# Fitting a helical minibinder to TonB

A tyrosine stands out from a helix of the energy transducer TonB, offering a broad aromatic ring for a binder to rest against. Two aspartates and a leucine near the end of the chain add charge and a nonpolar foothold to the site.

The TonB target sequence: MRWLRQPNGDDYVRFYPQRAMERDQEGSATVECIVDANGRLSCTIISEDPPGWGFGEATLRIARQFQVAPQTSDGRPTQGGRIRRTIRWQLQ

The starting minibinder, 91 residues long: MAEEEIEGKFTSERARRAIRKFVRFLERRGERDVDAFLAYLAEEIEKTKGMSLDEQVRALKRIVEENIPVPAQASARLHYLLRVILEALRQ

Backbone model:
């Protein structure tokens, strides 16, 4: 996958759920995304572990920082592509 | 050696663990003279004591990122470790 834009380190800090960081809570979330015509990701939350700490929403916020190139390296469109991503939210 | 001396300055096990993890973080990313880098950071900590904790964490994190390659996904970890260390120093 060719990325025109990716989240930076500040995005991972600012989107880390505040309550989780204060409580030393780690977790993960999985999203499934479809690439739109502009290369942006339209995502839904598949799972959170543990639930109730906001890791799903944090992962959606991270996903919005991505932009995929509109064509693959061999010239095929990326629009309509499905991407499943798991973000691990670690502190230790 | 310097790692052990620095750990001895902290009474909190949480802070001592953060120091150990921070040193390992630096070592894994190719810092060849961790003692010299820690001494440099200590000077920067003194210079930034007038800042809020959040401002100080951001300043020190930028210094680390300017000297050592830090992937974006590791940034929250670096932020956390620095915050724990700086909180303990500000007691």

Every effect reported here rests on a model's assessment of a predicted interface, so structures and outcomes alike are computed, not measured.

The binder initially meets TonB mostly through helix 5. Its Ala72 and Gln73 lie against that tyrosine, Tyr12, while its Ala76 and His79 cover TonB Val13. Binder Arg14 and Lys61 form salt bridges with TonB Asp24 and Asp10, respectively. Each variant carries script-chosen swaps in the binder and is compared with the working design, the best one so far.

## Helix 5 and the tail of TonB

The first variant, Glu66→Arg + Ala74→Val + Arg77→His, gives a predicted gain. On helix 5, Ala74 has no lasting contact, whereas the larger valine reaches Gln90, Leu91 and Gln92, the tail of TonB. Arg77 leans on the last two, and its histidine replacement stays against Leu91 while hydrogen bonding to that residue's backbone. Position 66, on helix 4, has no regular partner in either form.

The binder also shifts. Lys21 takes over from Arg14 in pairing with TonB Asp24, and binder Ser75 loses a hydrogen bond to the backbone of TonB Gly9. A closer grip on the tail plausibly explains the gain, though no single swap can claim it. All three enter the working design.

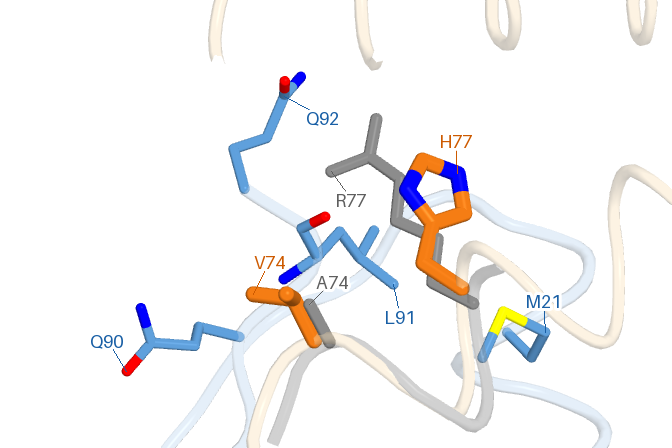
Arg77→His and Ala74→Val near TonB Met21, Gln90, Leu91 and Gln92, with the old binder laid onto the new pose, old side chains gray, new ones orange and target residues blue. Only one of the repeated predictions is pictured each time, with dashes for its possible hydrogen bonds; a bond that most other predictions lack is treated as absent in the text.

Gln73→Val + Ala76→Thr + His77→Tyr brings a large predicted loss. In the working design, Gln73 spans TonB Tyr12 and Gln90, Ala76 nestles among TonB Tyr12, Val13 and Tyr16, and His77 holds the tail. The variant cannot be placed reliably, so its contacts are unknown. Two branched side chains and a larger ring may crowd this face of the helix.

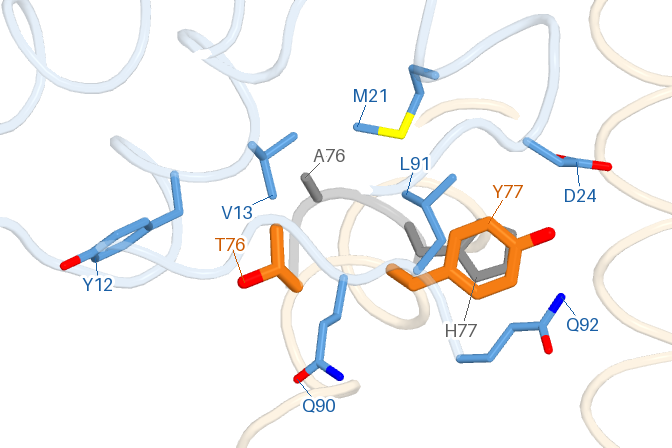
Ala76→Thr and His77→Tyr amid target residues including Tyr12, Val13, Met21 and Leu91.

With Phe25→Tyr + Ala72→Ser + Gln73→Glu, the predicted loss is again large. Phe25, on helix 2, only grazes TonB Leu91, while Ala72 and Gln73 both touch TonB Tyr12. Each swap adds polarity, which could make burial against these side chains costly, but there is no trustworthy pose to check that against.

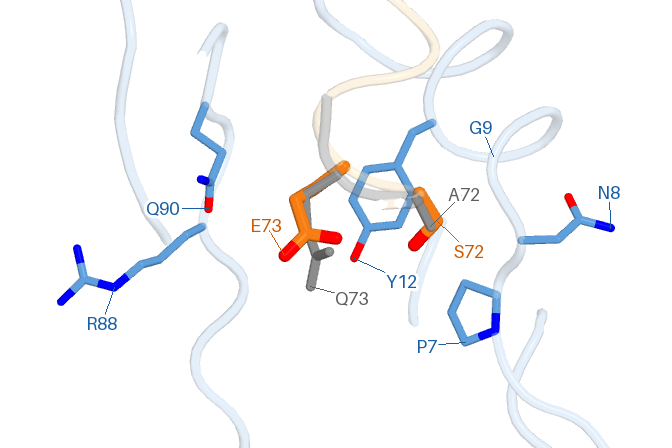
Gln73→Glu and Ala72→Ser, laid onto the earlier design's pose, near TonB Asn8, Gly9, Tyr12 and Gln90.

Arg28→Lys leaves the prediction essentially unchanged. At this helix 2 position, both long, positive side chains rest against TonB Gln92, suggesting that the contact does not need arginine's particular tip. The working design keeps Arg28.

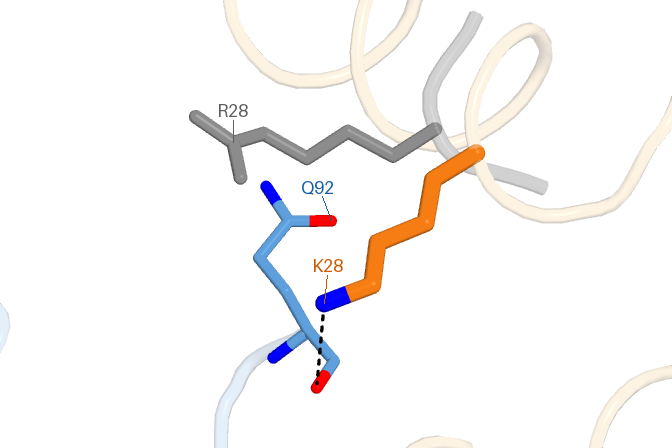
Arg28→Lys beside TonB Gln92.

## Along the face of helix 5

A large predicted loss follows Gln73→Trp + His77→Thr + Tyr80→Leu. The variant puts a bulky ring at the position between TonB Tyr12 and Gln90, removes the histidine that bonds to the tail, and shortens Tyr80, which now lies against TonB Met21 and Glu22. No dependable arrangement emerges, and any of the three could be responsible.

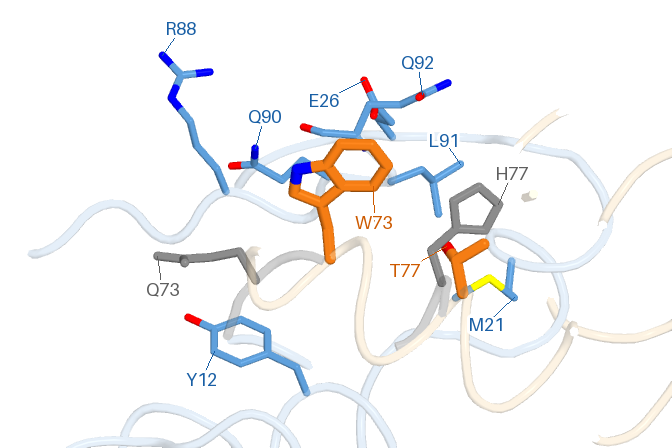
Gln73→Trp and His77→Thr, overlaid on the earlier design's pose, with TonB Tyr12, Met21, Gln90 and Leu91.

Ala76→Ser + His79→Gln + Tyr80→Phe also produces a large predicted loss. Serine brings a hydroxyl into the largely nonpolar surroundings of Ala76, glutamine replaces the ring covering TonB Val13, and phenylalanine strips the hydroxyl from the residue beside TonB Met21 and Glu22. The placement of polar groups may matter here, although the pose is too uncertain to show how.

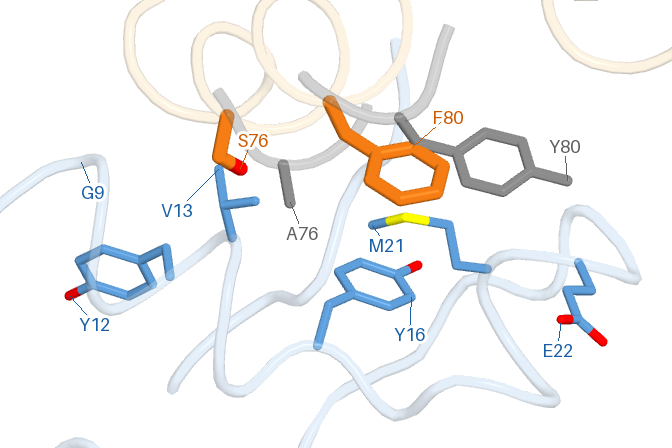
Ala76→Ser and Tyr80→Phe with TonB Tyr12, Val13, Tyr16, Met21 and Glu22.

For Arg29→Gln + Lys61→Asp + Gln73→Val, the result is a large predicted loss. Arg29, on helix 2, merely brushes TonB Gln92, but Lys61, on helix 4, pairs with TonB Asp10, and an aspartate there would turn attraction into repulsion. Valine also lacks the reach of Gln73. Both explanations remain inferences, since the variant has no well-defined position on the target.

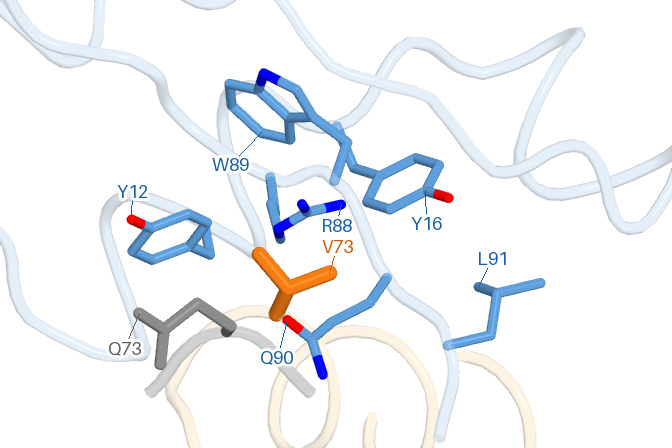
Gln73→Val, laid onto the earlier design's pose, near TonB Tyr12, Tyr16, Gln90 and Leu91.

Phe25→Leu + Arg28→Met + Ala72→Ile yields a predicted loss. On helix 2, Leu25 gives up the faint touch on TonB Leu91, and Met28 only skims TonB Gln92. Ile72 keeps alanine's contacts with TonB Asn8 and Tyr12 and adds Gly9. However, binder Gln73 leaves TonB Tyr12 and binder Val74 leaves TonB Gln90, which may outweigh the addition.

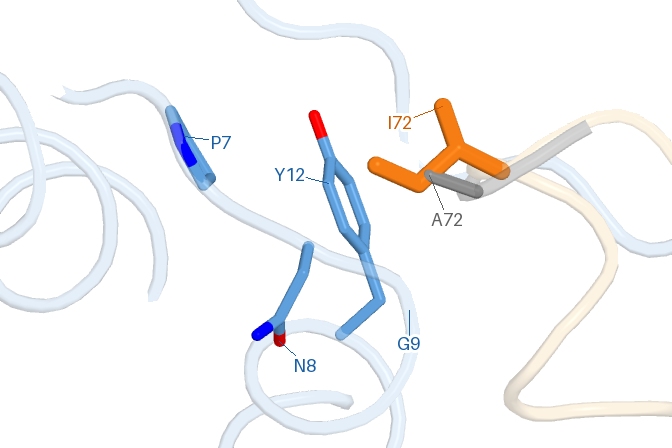
Ala72→Ile beside TonB Pro7, Asn8, Gly9 and Tyr12.

Combining Lys21→Arg + Gln73→Ser + His77→Tyr leads to a large predicted loss. Arginine preserves the helix 2 charge that pairs with TonB Asp24. Serine, though, is probably too short to span TonB Tyr12 and Gln90, and tyrosine is unlikely to reproduce histidine's bond to the tail. The model offers no credible pose to separate these effects.

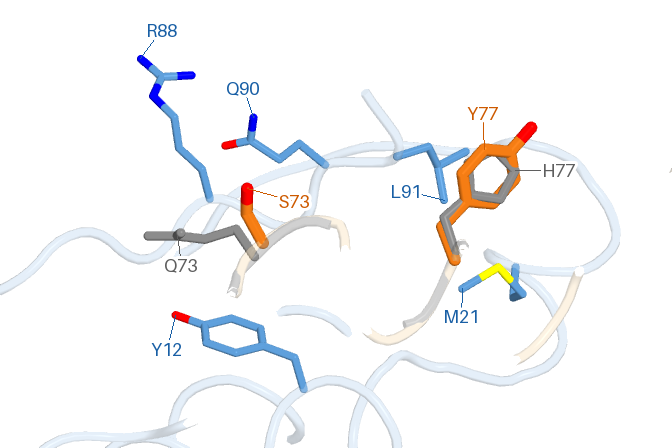
His77→Tyr and Gln73→Ser, overlaid on the earlier design's pose, with TonB Tyr12, Met21, Gln90 and Leu91.

## Around TonB Gly9, Tyr12 and Val13

Ser75→His gives a predicted gain. Both side chains sit on helix 5 against TonB Gly9, so no new partner at this position explains the result. Glycine leaves its backbone exposed, and a flat, polar ring may cover it better than serine does. His75 joins the working design.

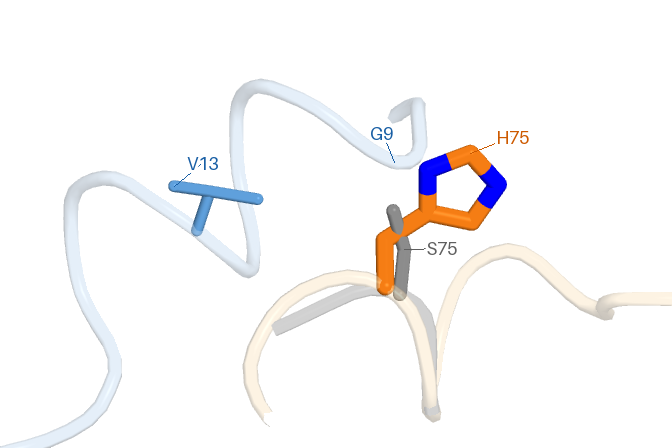
Ser75→His near TonB Gly9 and Val13.

Gln73→Phe + Val74→Ala + Tyr80→Phe causes a large predicted loss. Phe73 retains glutamine's partners, TonB Tyr12 and Gln90, but Ala74 lets go of the tail. Phe80 keeps TonB Met21 while losing Glu22, and binder His77 parts from Met21. The shortened side chain at 74 is a likely contributor, consistent with the first variant, though it is not tested alone.

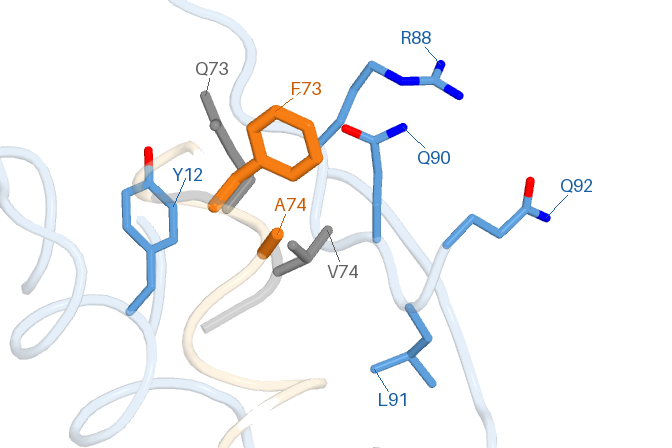
Gln73→Phe and Val74→Ala with TonB Tyr12, Gln90, Leu91 and Gln92.

On its own, His75→Leu brings a large predicted loss. Leucine still touches TonB Gly9, and both it and binder Ala76 pick up TonB Val13. Meanwhile, binder Ala72 loses TonB Asn8, and binder Gln73 loses both its partners. The nonpolar side chain seems to draw the helix toward Val13 at the expense of neighbouring contacts.

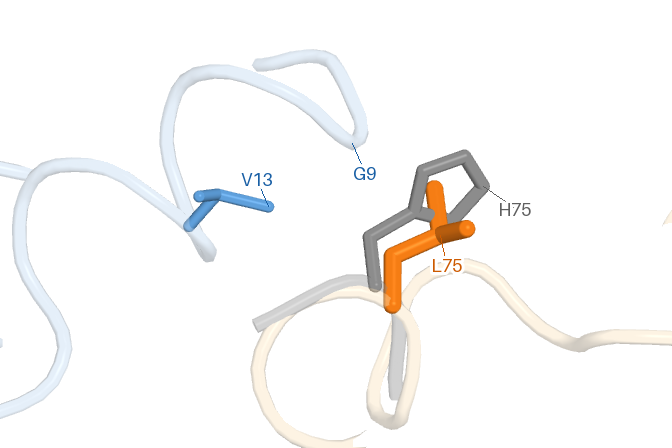
His75→Leu near TonB Gly9 and Val13.

A predicted loss accompanies Ala76→Val. In the current working design, alanine rests on TonB Tyr16 alone, while valine also reaches Tyr12, Val13 and Leu91. The binder shifts, apparently to make room. Its Arg14 replaces Lys21 at TonB Asp24, its Ala72 leaves TonB Asn8, and its Glu65 approaches the like charge of TonB Asp10. More local packing can thus come with a poorer overall fit.

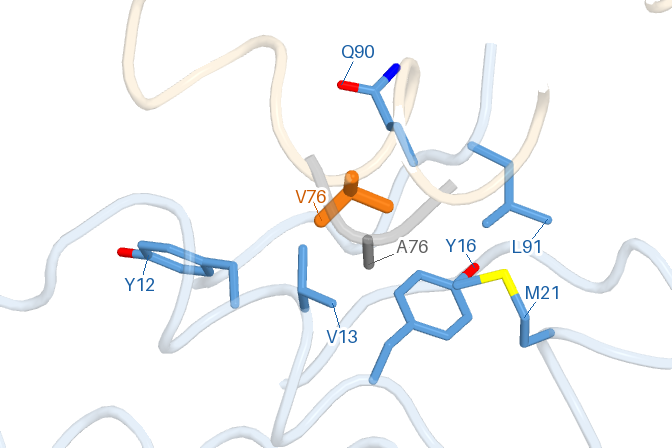
Ala76→Val among TonB Tyr12, Val13, Tyr16 and Leu91.

Ala72→Glu likewise registers a predicted loss. Glutamate keeps TonB Asn8 and adds a hydrogen bond to the backbone of TonB Gly9, but surrenders alanine's contact with Tyr12. Taken with the serine and isoleucine variants, this suggests that a small nonpolar group best suits the spot beside the ring.

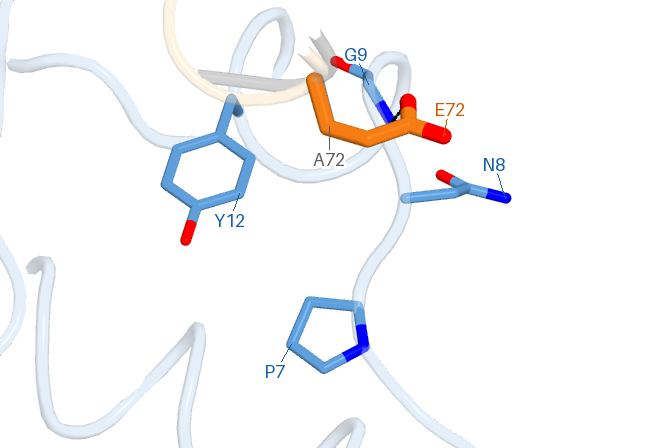
Ala72→Glu beside TonB Pro7, Asn8, Gly9 and Tyr12.

## The rim near TonB Gln92

With Phe25→Tyr + Arg29→Lys + Val74→Thr comes a large predicted loss. The two original helix 2 residues have only glancing contact with the tail, whereas Val74 sits squarely against it. Threonine has valine's shape but trades a methyl for a hydroxyl, which may weaken that packing. The pose is unreliable, however, and Phe25→Tyr appears in an earlier losing variant too.

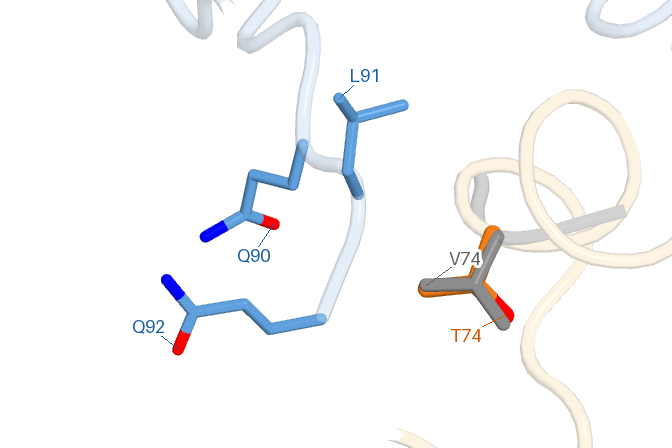
Val74→Thr with TonB Gln90, Leu91 and Gln92.

Arg29→His + Asn67→His + Ile68→Leu delivers a predicted gain. His29 brushes TonB Gln92 as arginine does, while position 67 on helix 4 and position 68 in the following loop make no persistent target contact before or after. The contacts do not explain this result. All three swaps are carried forward.

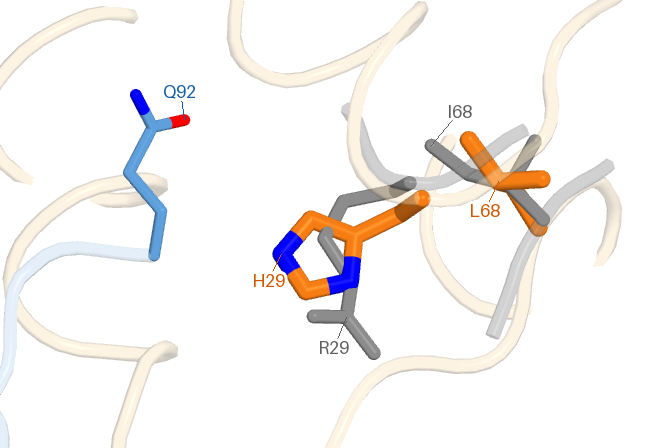
Arg29→His and Ile68→Leu, shown with TonB Gln92.

## The interface as a whole

That variant is the best overall, a large predicted gain over the start. It carries Arg29→His + Glu66→Arg + Asn67→His + Ile68→Leu + Ala74→Val + Ser75→His + Arg77→His, and its interface is modelled with confidence.

Its sequence: MAEEEIEGKFTSERARRAIRKFVRFLERHGERDVDAFLAYLAEEIEKTKGMSLDEQVRALKRIVERHLPVPAQVHAHLHYLLRVILEALRQ

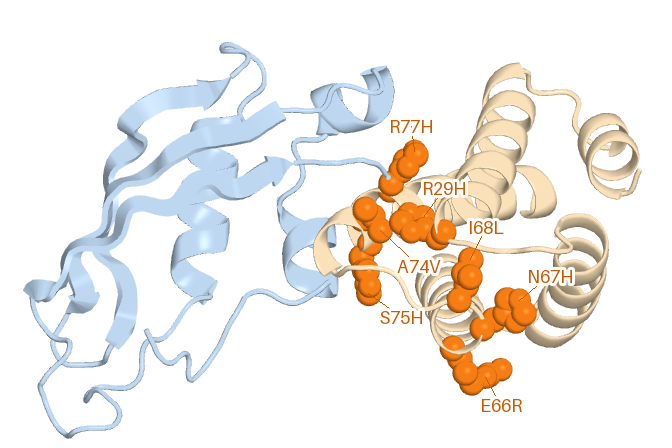
The whole final complex, with TonB pale blue, the binder pale orange and side chains that differ from the start as orange spheres.

The predictions favor a binder whose helix 5 touches both the Tyr12 helix and the tail of TonB. Binder positions 72 and 76 do best with alanine, small enough to fit against TonB Tyr12 and Tyr16, and position 75 does best with histidine over TonB Gly9. Single swaps support these preferences.

Combined swaps give less direct support for the binder's Gln73 spanning TonB Tyr12 and Gln90, its nonpolar Val74 against the tail, and its His77 bonding to the backbone of TonB Leu91. The same holds for the rings of His79 on TonB Val13 and Tyr80 on TonB Met21 and Glu22. At the flanks, the favored design pairs positive Lys21 and Lys61 with TonB Asp24 and Asp10, and its Phe25 makes a backbone hydrogen bond with TonB Gln92.

The predictions argue against extra bulk or polarity at binder positions 72 and 76, leucine at 75 and, more tentatively, a smaller or more polar residue at 74 or a negative charge at 61. Above all, they disfavor winning a new contact by pulling established ones apart.